# A minibinder for a bacterial nucleoside 2-deoxyribosyltransferase

Target sequence: MAVKVFLAGIMQGSRREPSLYNQDYRQKIKQILAEIKSIEIYCPYEKHPRSLSYDQAKLKKVFLDHLRQAAEADVLIAYLPEASMGTALEIWEASRAGRIILTISPLAENWVIKALATHNFVTLEEFADFVLQGKFESLLRVYLNSGEK

Starting binder: NNSESELEELNEEIQEMFRDFFEEMEEMKEELMELLDNGPDDEAIRKQLQAMFQFRREFEELMREFMEENGLEDFGDFDPDEAFLLFMLYYAQ

In silico complex, binder last:
């Protein structure tokens, strides 16, 4: 049975202009997870790389759909080099659904991370080590085998 | 003004409640990582995850009760669960 991963992370963040934070972290996270055969990754950016050009109605629909998908995933992985309101709401929806939430962020004192993350990795390298050591698969195995989610 | 002083005391109390919650939650997260480091004792890891989820739900209930006791649900008609989210977003700035 495939484990569903929602790959959350900063897109515009706190930028005042219509621009996106560099999205290369998504590919790096996919590479870290590449050896795990039983996972299915949903990446919002890959589905909507031109979201800055969407009109308001489409932006709302896409945003709400991502909240739903975050809650339906087994695990949410969020990359947060800086604060992101959109990502925080996805984390919230996942937490209300009782999902595993892994954050990758230097913002260890951020209240959303402190309250809702199952674990925070300060760097991508720490997350990569966690995965290489088999701890990601162990955590997911235990979570999925706990019966009803 | 008296209203401003009351709001400052409420704000300080909320921050103290979250600080206490974060201290305990951080200890629970460290224990989870220690359990994962020591090899897969699936039952211990499961119990730790359940304890963490339960502790967060208990804090949400505590915040809900705090809001009701201080009449805050009457100012704005907002859902106590949404209040927990709003506090986190406010302080996450």

All structures and changes in binding were computed, not measured.

## p.Lys29Leu + p.Tyr91Gln

In the starting design, the first lead, binder Lys29 hydrogen-bonded to the target backbone at Ile113, Lys114 and Ala117, while Tyr91 rested on target Trp111. The modeled complex suggested that these mutations greatly loosened binding. Leu29 lay against target His119, and Gln91 still met Trp111. Leucine's side chain cannot donate hydrogen bonds, a plausible source of the loss.

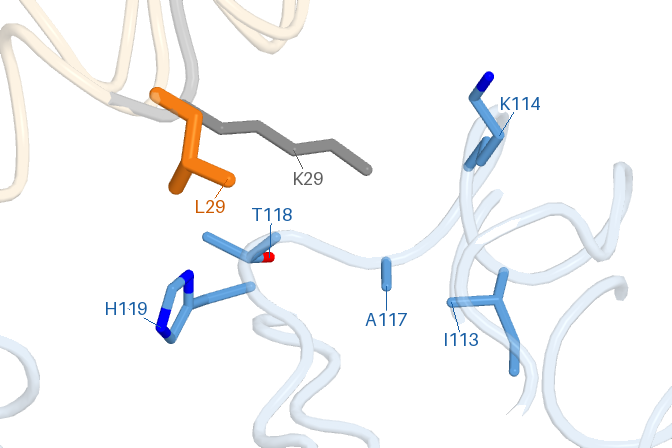
Binder p.Lys29Leu beside target Ile113, Lys114, Ala117 and His119, with the old side chain gray, the new one orange and target residues blue. Only one of the repeated predictions is pictured each time, with dashes for its possible hydrogen bonds; the text counts only contacts that most of the models share.

## p.Glu60Arg + p.Ala92Met

Binder Glu60 formed a salt bridge with target Arg96, and Ala92 grazed target Asn110 and Trp111. The change was predicted to hurt binding. Met92 reached target Val112, but Arg60 merely brushed Ser95. Reversing the charge removed the salt bridge, which may have outweighed the added packing.

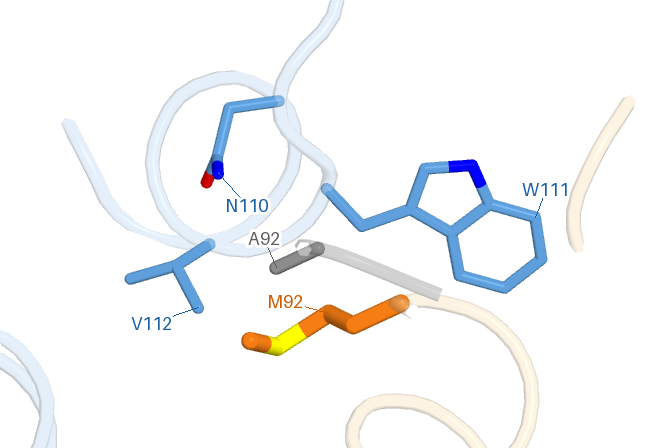
Binder p.Ala92Met near target Asn110, Trp111 and Val112.

## p.Phe21Tyr + p.Leu49Lys

Binder Phe21 contacted target Ala115, and Leu49 sat against target Ile100 and Leu139. With these mutations, predicted binding suffered badly. Tyr21 kept its partner, whereas Lys49 retained only Ile100. Placing a charge among aliphatic side chains was probably costly, although the added hydroxyl may also have contributed.

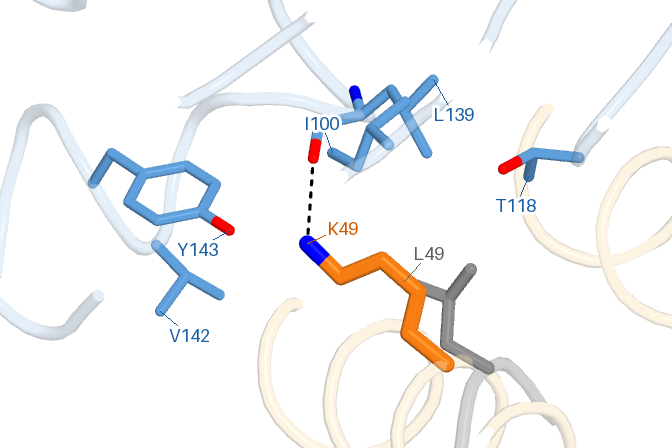
Binder p.Leu49Lys among target Ile100, Leu139 and Val142.

## p.Phe18Leu + p.Glu60Asp

Binder Phe18 leaned on target Trp111, and Glu60 paired with target Arg96. Carrying both mutations, the binder was expected to attach far less firmly. Leu18 still touched Trp111, but Asp60 had no stable partner. Aspartate was presumably too short to bridge the gap, and leucine offered the indole no aromatic face.

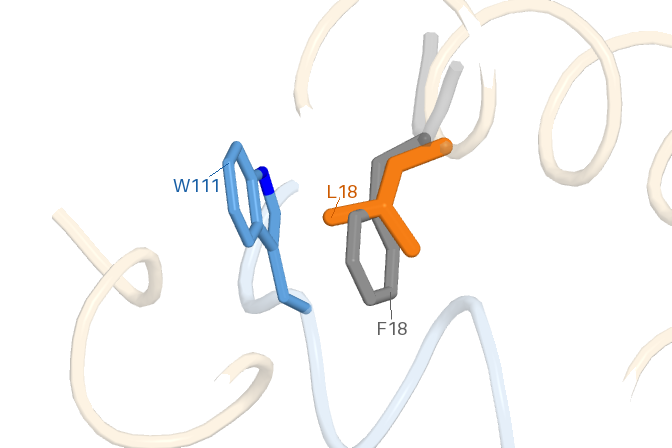
Binder p.Phe18Leu beside target Trp111.

## p.Glu60Gln + p.Leu89Ala

This trial altered binder Glu60, the partner of target Arg96, and binder Leu89, which touched target Met85. Relative to the current lead, the pair seemed to disfavor complex formation in the model. Neither new residue held a lasting contact. Glutamine preserved length without charge, and alanine shed hydrophobic reach, so either could have been responsible.

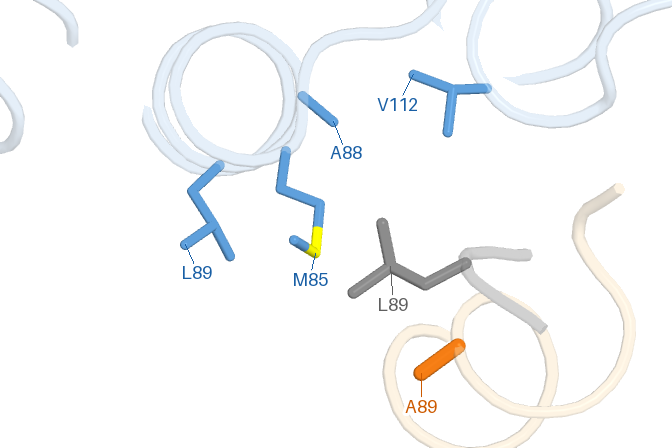
Binder p.Leu89Ala facing target Met85, Ala88, Leu89 and Val112.

## p.Leu36Asp + p.Met88Ile

Binder Leu36 nestled against target Phe130, Lys135 and Leu139, while Met88 contacted target Trp92, Val112 and Leu116. In a word, the prediction was worse. The binder shifted on the target, leaving Asp36 disengaged and Ile88 against target Trp111, Val112, Ala115 and Leu116. A carboxylate likely suited the largely nonpolar patch poorly, though the movement complicated interpretation.

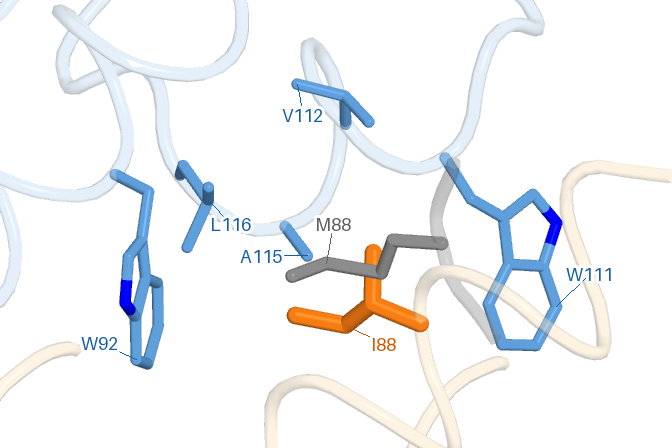
Binder p.Met88Ile among target Trp92, Trp111, Val112, Ala115 and Leu116.

## p.Met25Phe + p.Asp42Pro

Binder Met25 scarcely reached target Lys114. Asp42, early in the binder's second helix, formed a salt bridge with target Arg141 and touched Val142. The modeled complex suggested tighter binding, and this design became the current lead. Phe25 settled on target Ala115, and Pro42 against Arg141. Added aromatic packing, or proline's rigidity near a helix start, may have repaid the lost salt bridge.

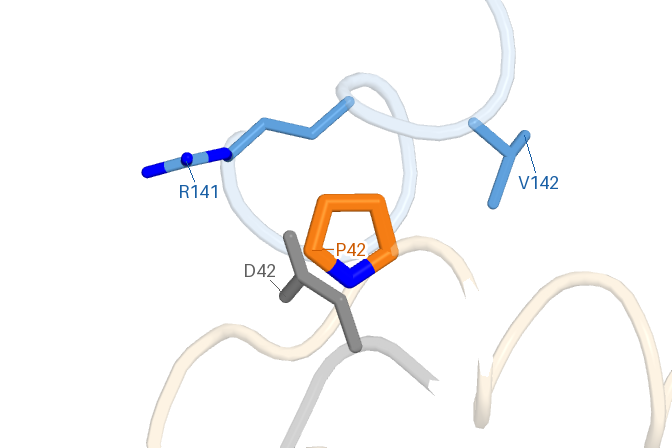
Binder p.Asp42Pro beside target Arg141 and Val142.

## p.Arg56Gln + p.Met88Ala

Binder Arg56 hydrogen-bonded to the target backbone at Ala115 and Leu116, close to positively charged target Arg96. Binder Met88 touched target Trp92, Val112, Ala115 and Leu116. The change was predicted to help binding, and both mutations joined the current lead. Gln56 kept the bond to Ala115, while Ala88 met target Trp111 and Val112. Glutamine probably relieved charge repulsion, and alanine may have allowed a closer fit.

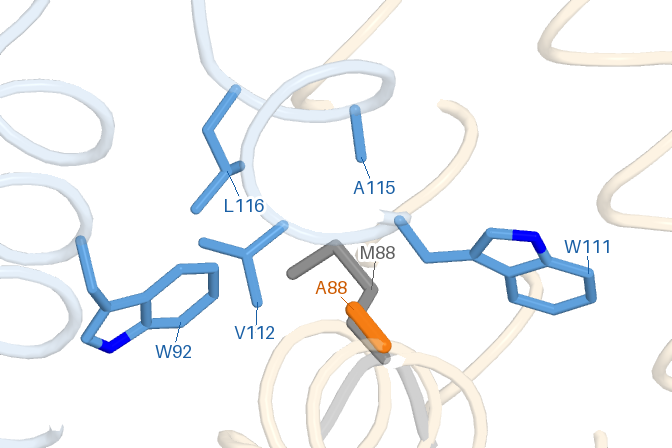
Binder p.Met88Ala among target Trp92, Trp111, Val112, Ala115 and Leu116.

## p.Arg46Leu + p.Glu60Tyr

Binder Arg46 lay on target Val142, while Glu60 touched target Trp92 and paired with Arg96. As for this combination, computed binding suffered. Leu46 retained Val142, and Tyr60 kept Trp92 and hydrogen-bonded to target Ser95. That neutral bond may have been a poor exchange for the salt bridge.

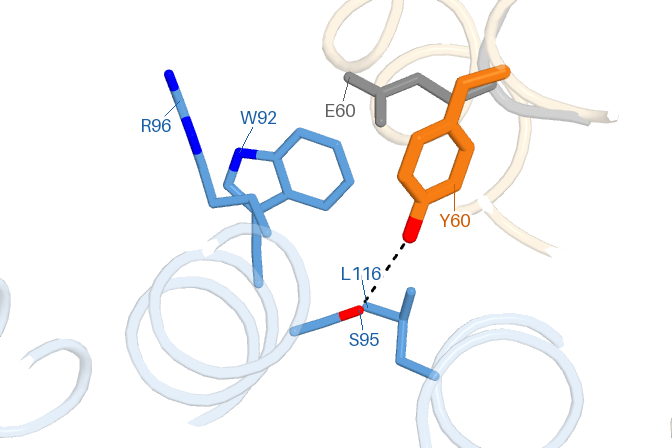
Binder p.Glu60Tyr near target Trp92, Ser95, Arg96 and Leu116.

## p.Glu26Met + p.Leu36Tyr

Binder Glu26 only skimmed target Lys114, whereas Leu36 fitted among target Phe130, Lys135, Ser138 and Leu139. With these mutations, the binder was expected to attach much less firmly. Met26 found no regular partner, and Tyr36 kept only Lys135 and Leu139. Like aspartate before it, tyrosine lost Phe130, suggesting that the site preferred a compact aliphatic group.

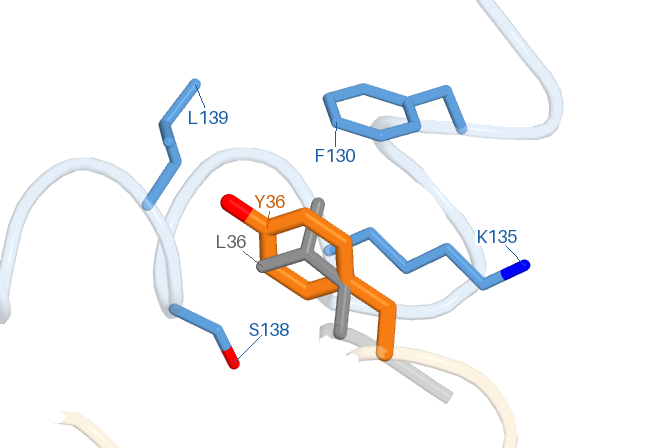
Binder p.Leu36Tyr among target Phe130, Lys135, Ser138 and Leu139.

## p.Glu26Gln + p.Arg46Phe

Binder Glu26 lay at the fringe of target Lys114, and Arg46 rested on target Val142. Compared with the current lead, these mutations appeared to disfavor the modeled complex. Gln26 made no persistent contact, Phe46 stayed on Val142, and binder Glu60 lost its salt bridge. The local contacts offered little explanation, though both replacements of Glu26 removed a possible attraction to Lys114.

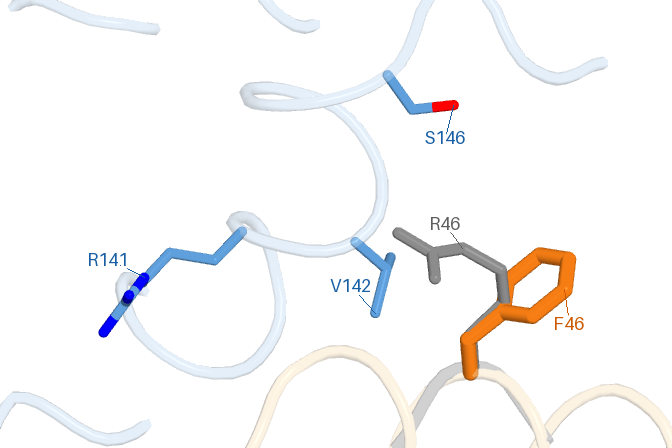
Binder p.Arg46Phe near target Arg141, Val142 and Ser146.

## p.Phe22Tyr + p.Arg57Lys

Binder Phe22 covered target Trp111, Lys114 and Ala115, and Arg57 hydrogen-bonded to the side chain and backbone of target Ser95. The predicted result, in brief, was far worse. Tyr22 lost Ala115, and Lys57 let go of the target. The hydroxyl may have disturbed a close fit, while lysine lacked arginine's reach and branched hydrogen-bonding group.

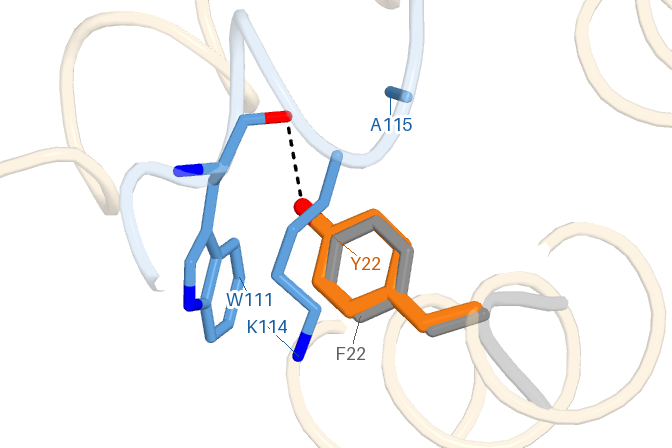
Binder p.Phe22Tyr beside target Trp111, Lys114 and Ala115.

## p.Phe18Val + p.Lys29Ile

Binder Phe18 contacted target Trp111, while Lys29 bonded to the target backbone at Lys114 and Ala117 and touched Thr118. The modeled complex suggested looser binding. Val18 remained on Trp111, and Ile29 lay against target Thr118 and His119. As with leucine at each position, the likely costs were a lost aromatic ring and lost backbone hydrogen bonds.

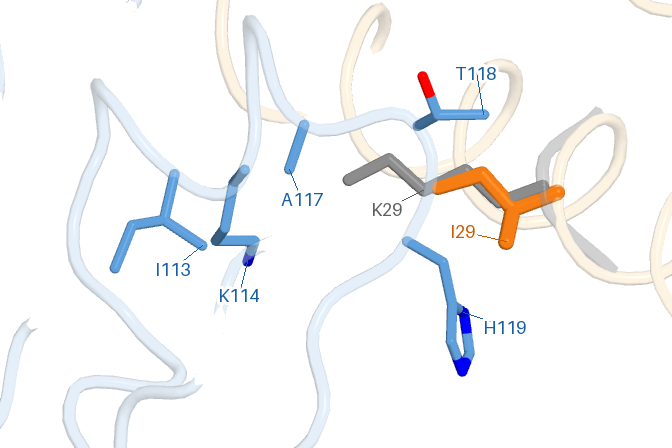
Binder p.Lys29Ile near target Lys114, Ala117, Thr118 and His119.

## p.Arg57Met + p.Tyr91Met

Binder Arg57 hydrogen-bonded to target Ser95, and Tyr91 adjoined target Trp111. The change was computed to hurt binding. Met57 had no sustained contact, while Met91 stayed on Trp111. Methionine could not replace arginine's hydrogen bonds and, like glutamine earlier at position 91, may have matched the indole less well than tyrosine.

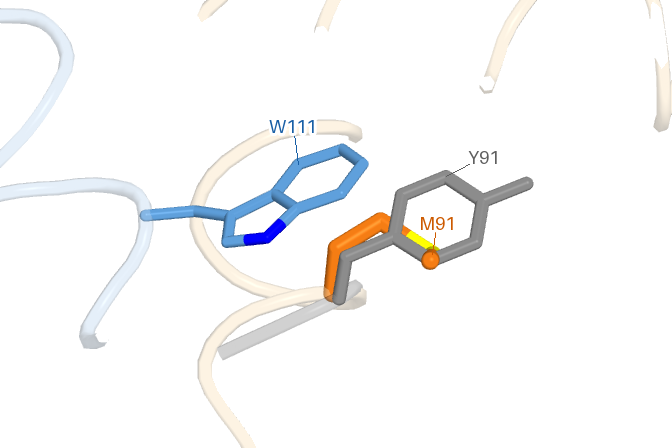
Binder p.Tyr91Met beside target Trp111.

## p.Leu85Phe + p.Ala92Ser

Binder Leu85 touched target Trp92, and Ala92 lightly brushed target Asn110, Trp111 and Val112. With this pair, predicted binding improved, and the design became the current lead. Phe85 spread across target Ala88, Leu89, Trp92 and Leu116, while Ser92 remained peripheral. The broader hydrophobic contact was the likelier cause, even as binder Glu60 lost its salt bridge.

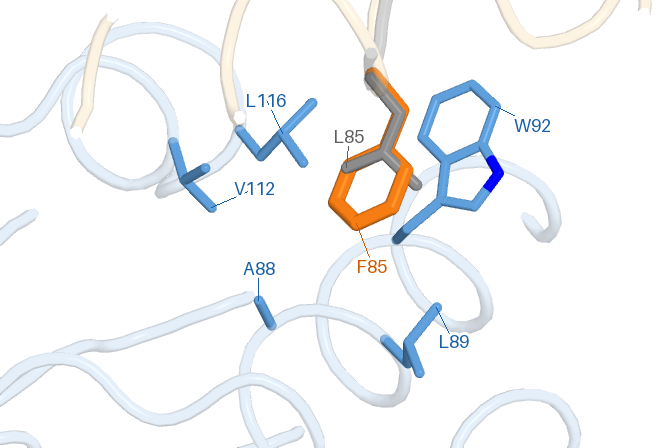
Binder p.Leu85Phe among target Ala88, Leu89, Trp92, Val112 and Leu116.

## What the predictions favored

The best design carried p.Met25Phe + p.Asp42Pro + p.Arg56Gln + p.Leu85Phe + p.Met88Ala + p.Ala92Ser. It had a confidently modeled interface and was predicted to bind far better than the starting design.

Final binder: NNSESELEELNEEIQEMFRDFFEEFEEMKEELMELLDNGPDPEAIRKQLQAMFQFQREFEELMREFMEENGLEDFGDFDPDEAFFLFALYYSQ

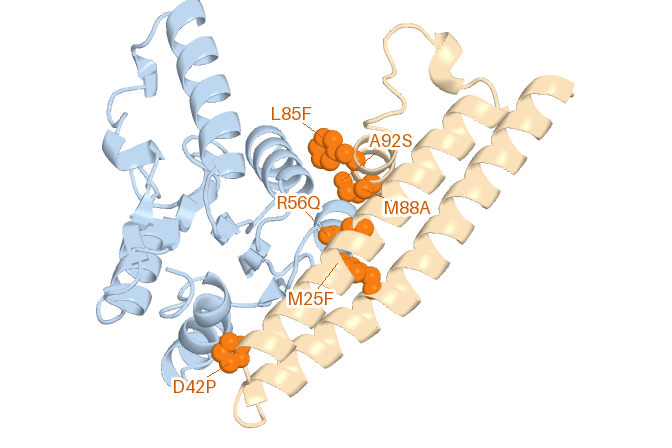
The whole final complex, with the target pale blue, the binder pale orange and the side chains that differ from the start as orange spheres.

Because mutations came in pairs, individual preferences remained inferences. The predictions favored aromatic binder residues around target Trp111 and Ala115: phenylalanine at 18, 21, 22 and perhaps 25, and tyrosine at 91. The patch around target Trp92 and Leu116 suited binder Phe85 alongside a small Ala88. Leucine suited binder position 36, against target Phe130 and Leu139, and position 49, against target Ile100.

Among polar binder residues, the models favored Lys29 and a neutral Gln56 for bonding to the target backbone. They also favored keeping Arg46, Arg57 and Glu60, although the salt bridge from Glu60 to target Arg96 was absent in the best design. Proline was accommodated at binder position 42, beside target Arg141.

The predictions argued against charges in the hydrophobic patches, positive charge near target Arg96, tyrosine at binder positions 21, 22 or 36, smaller side chains replacing the rings on target Trp111, and nonpolar replacements for Lys29.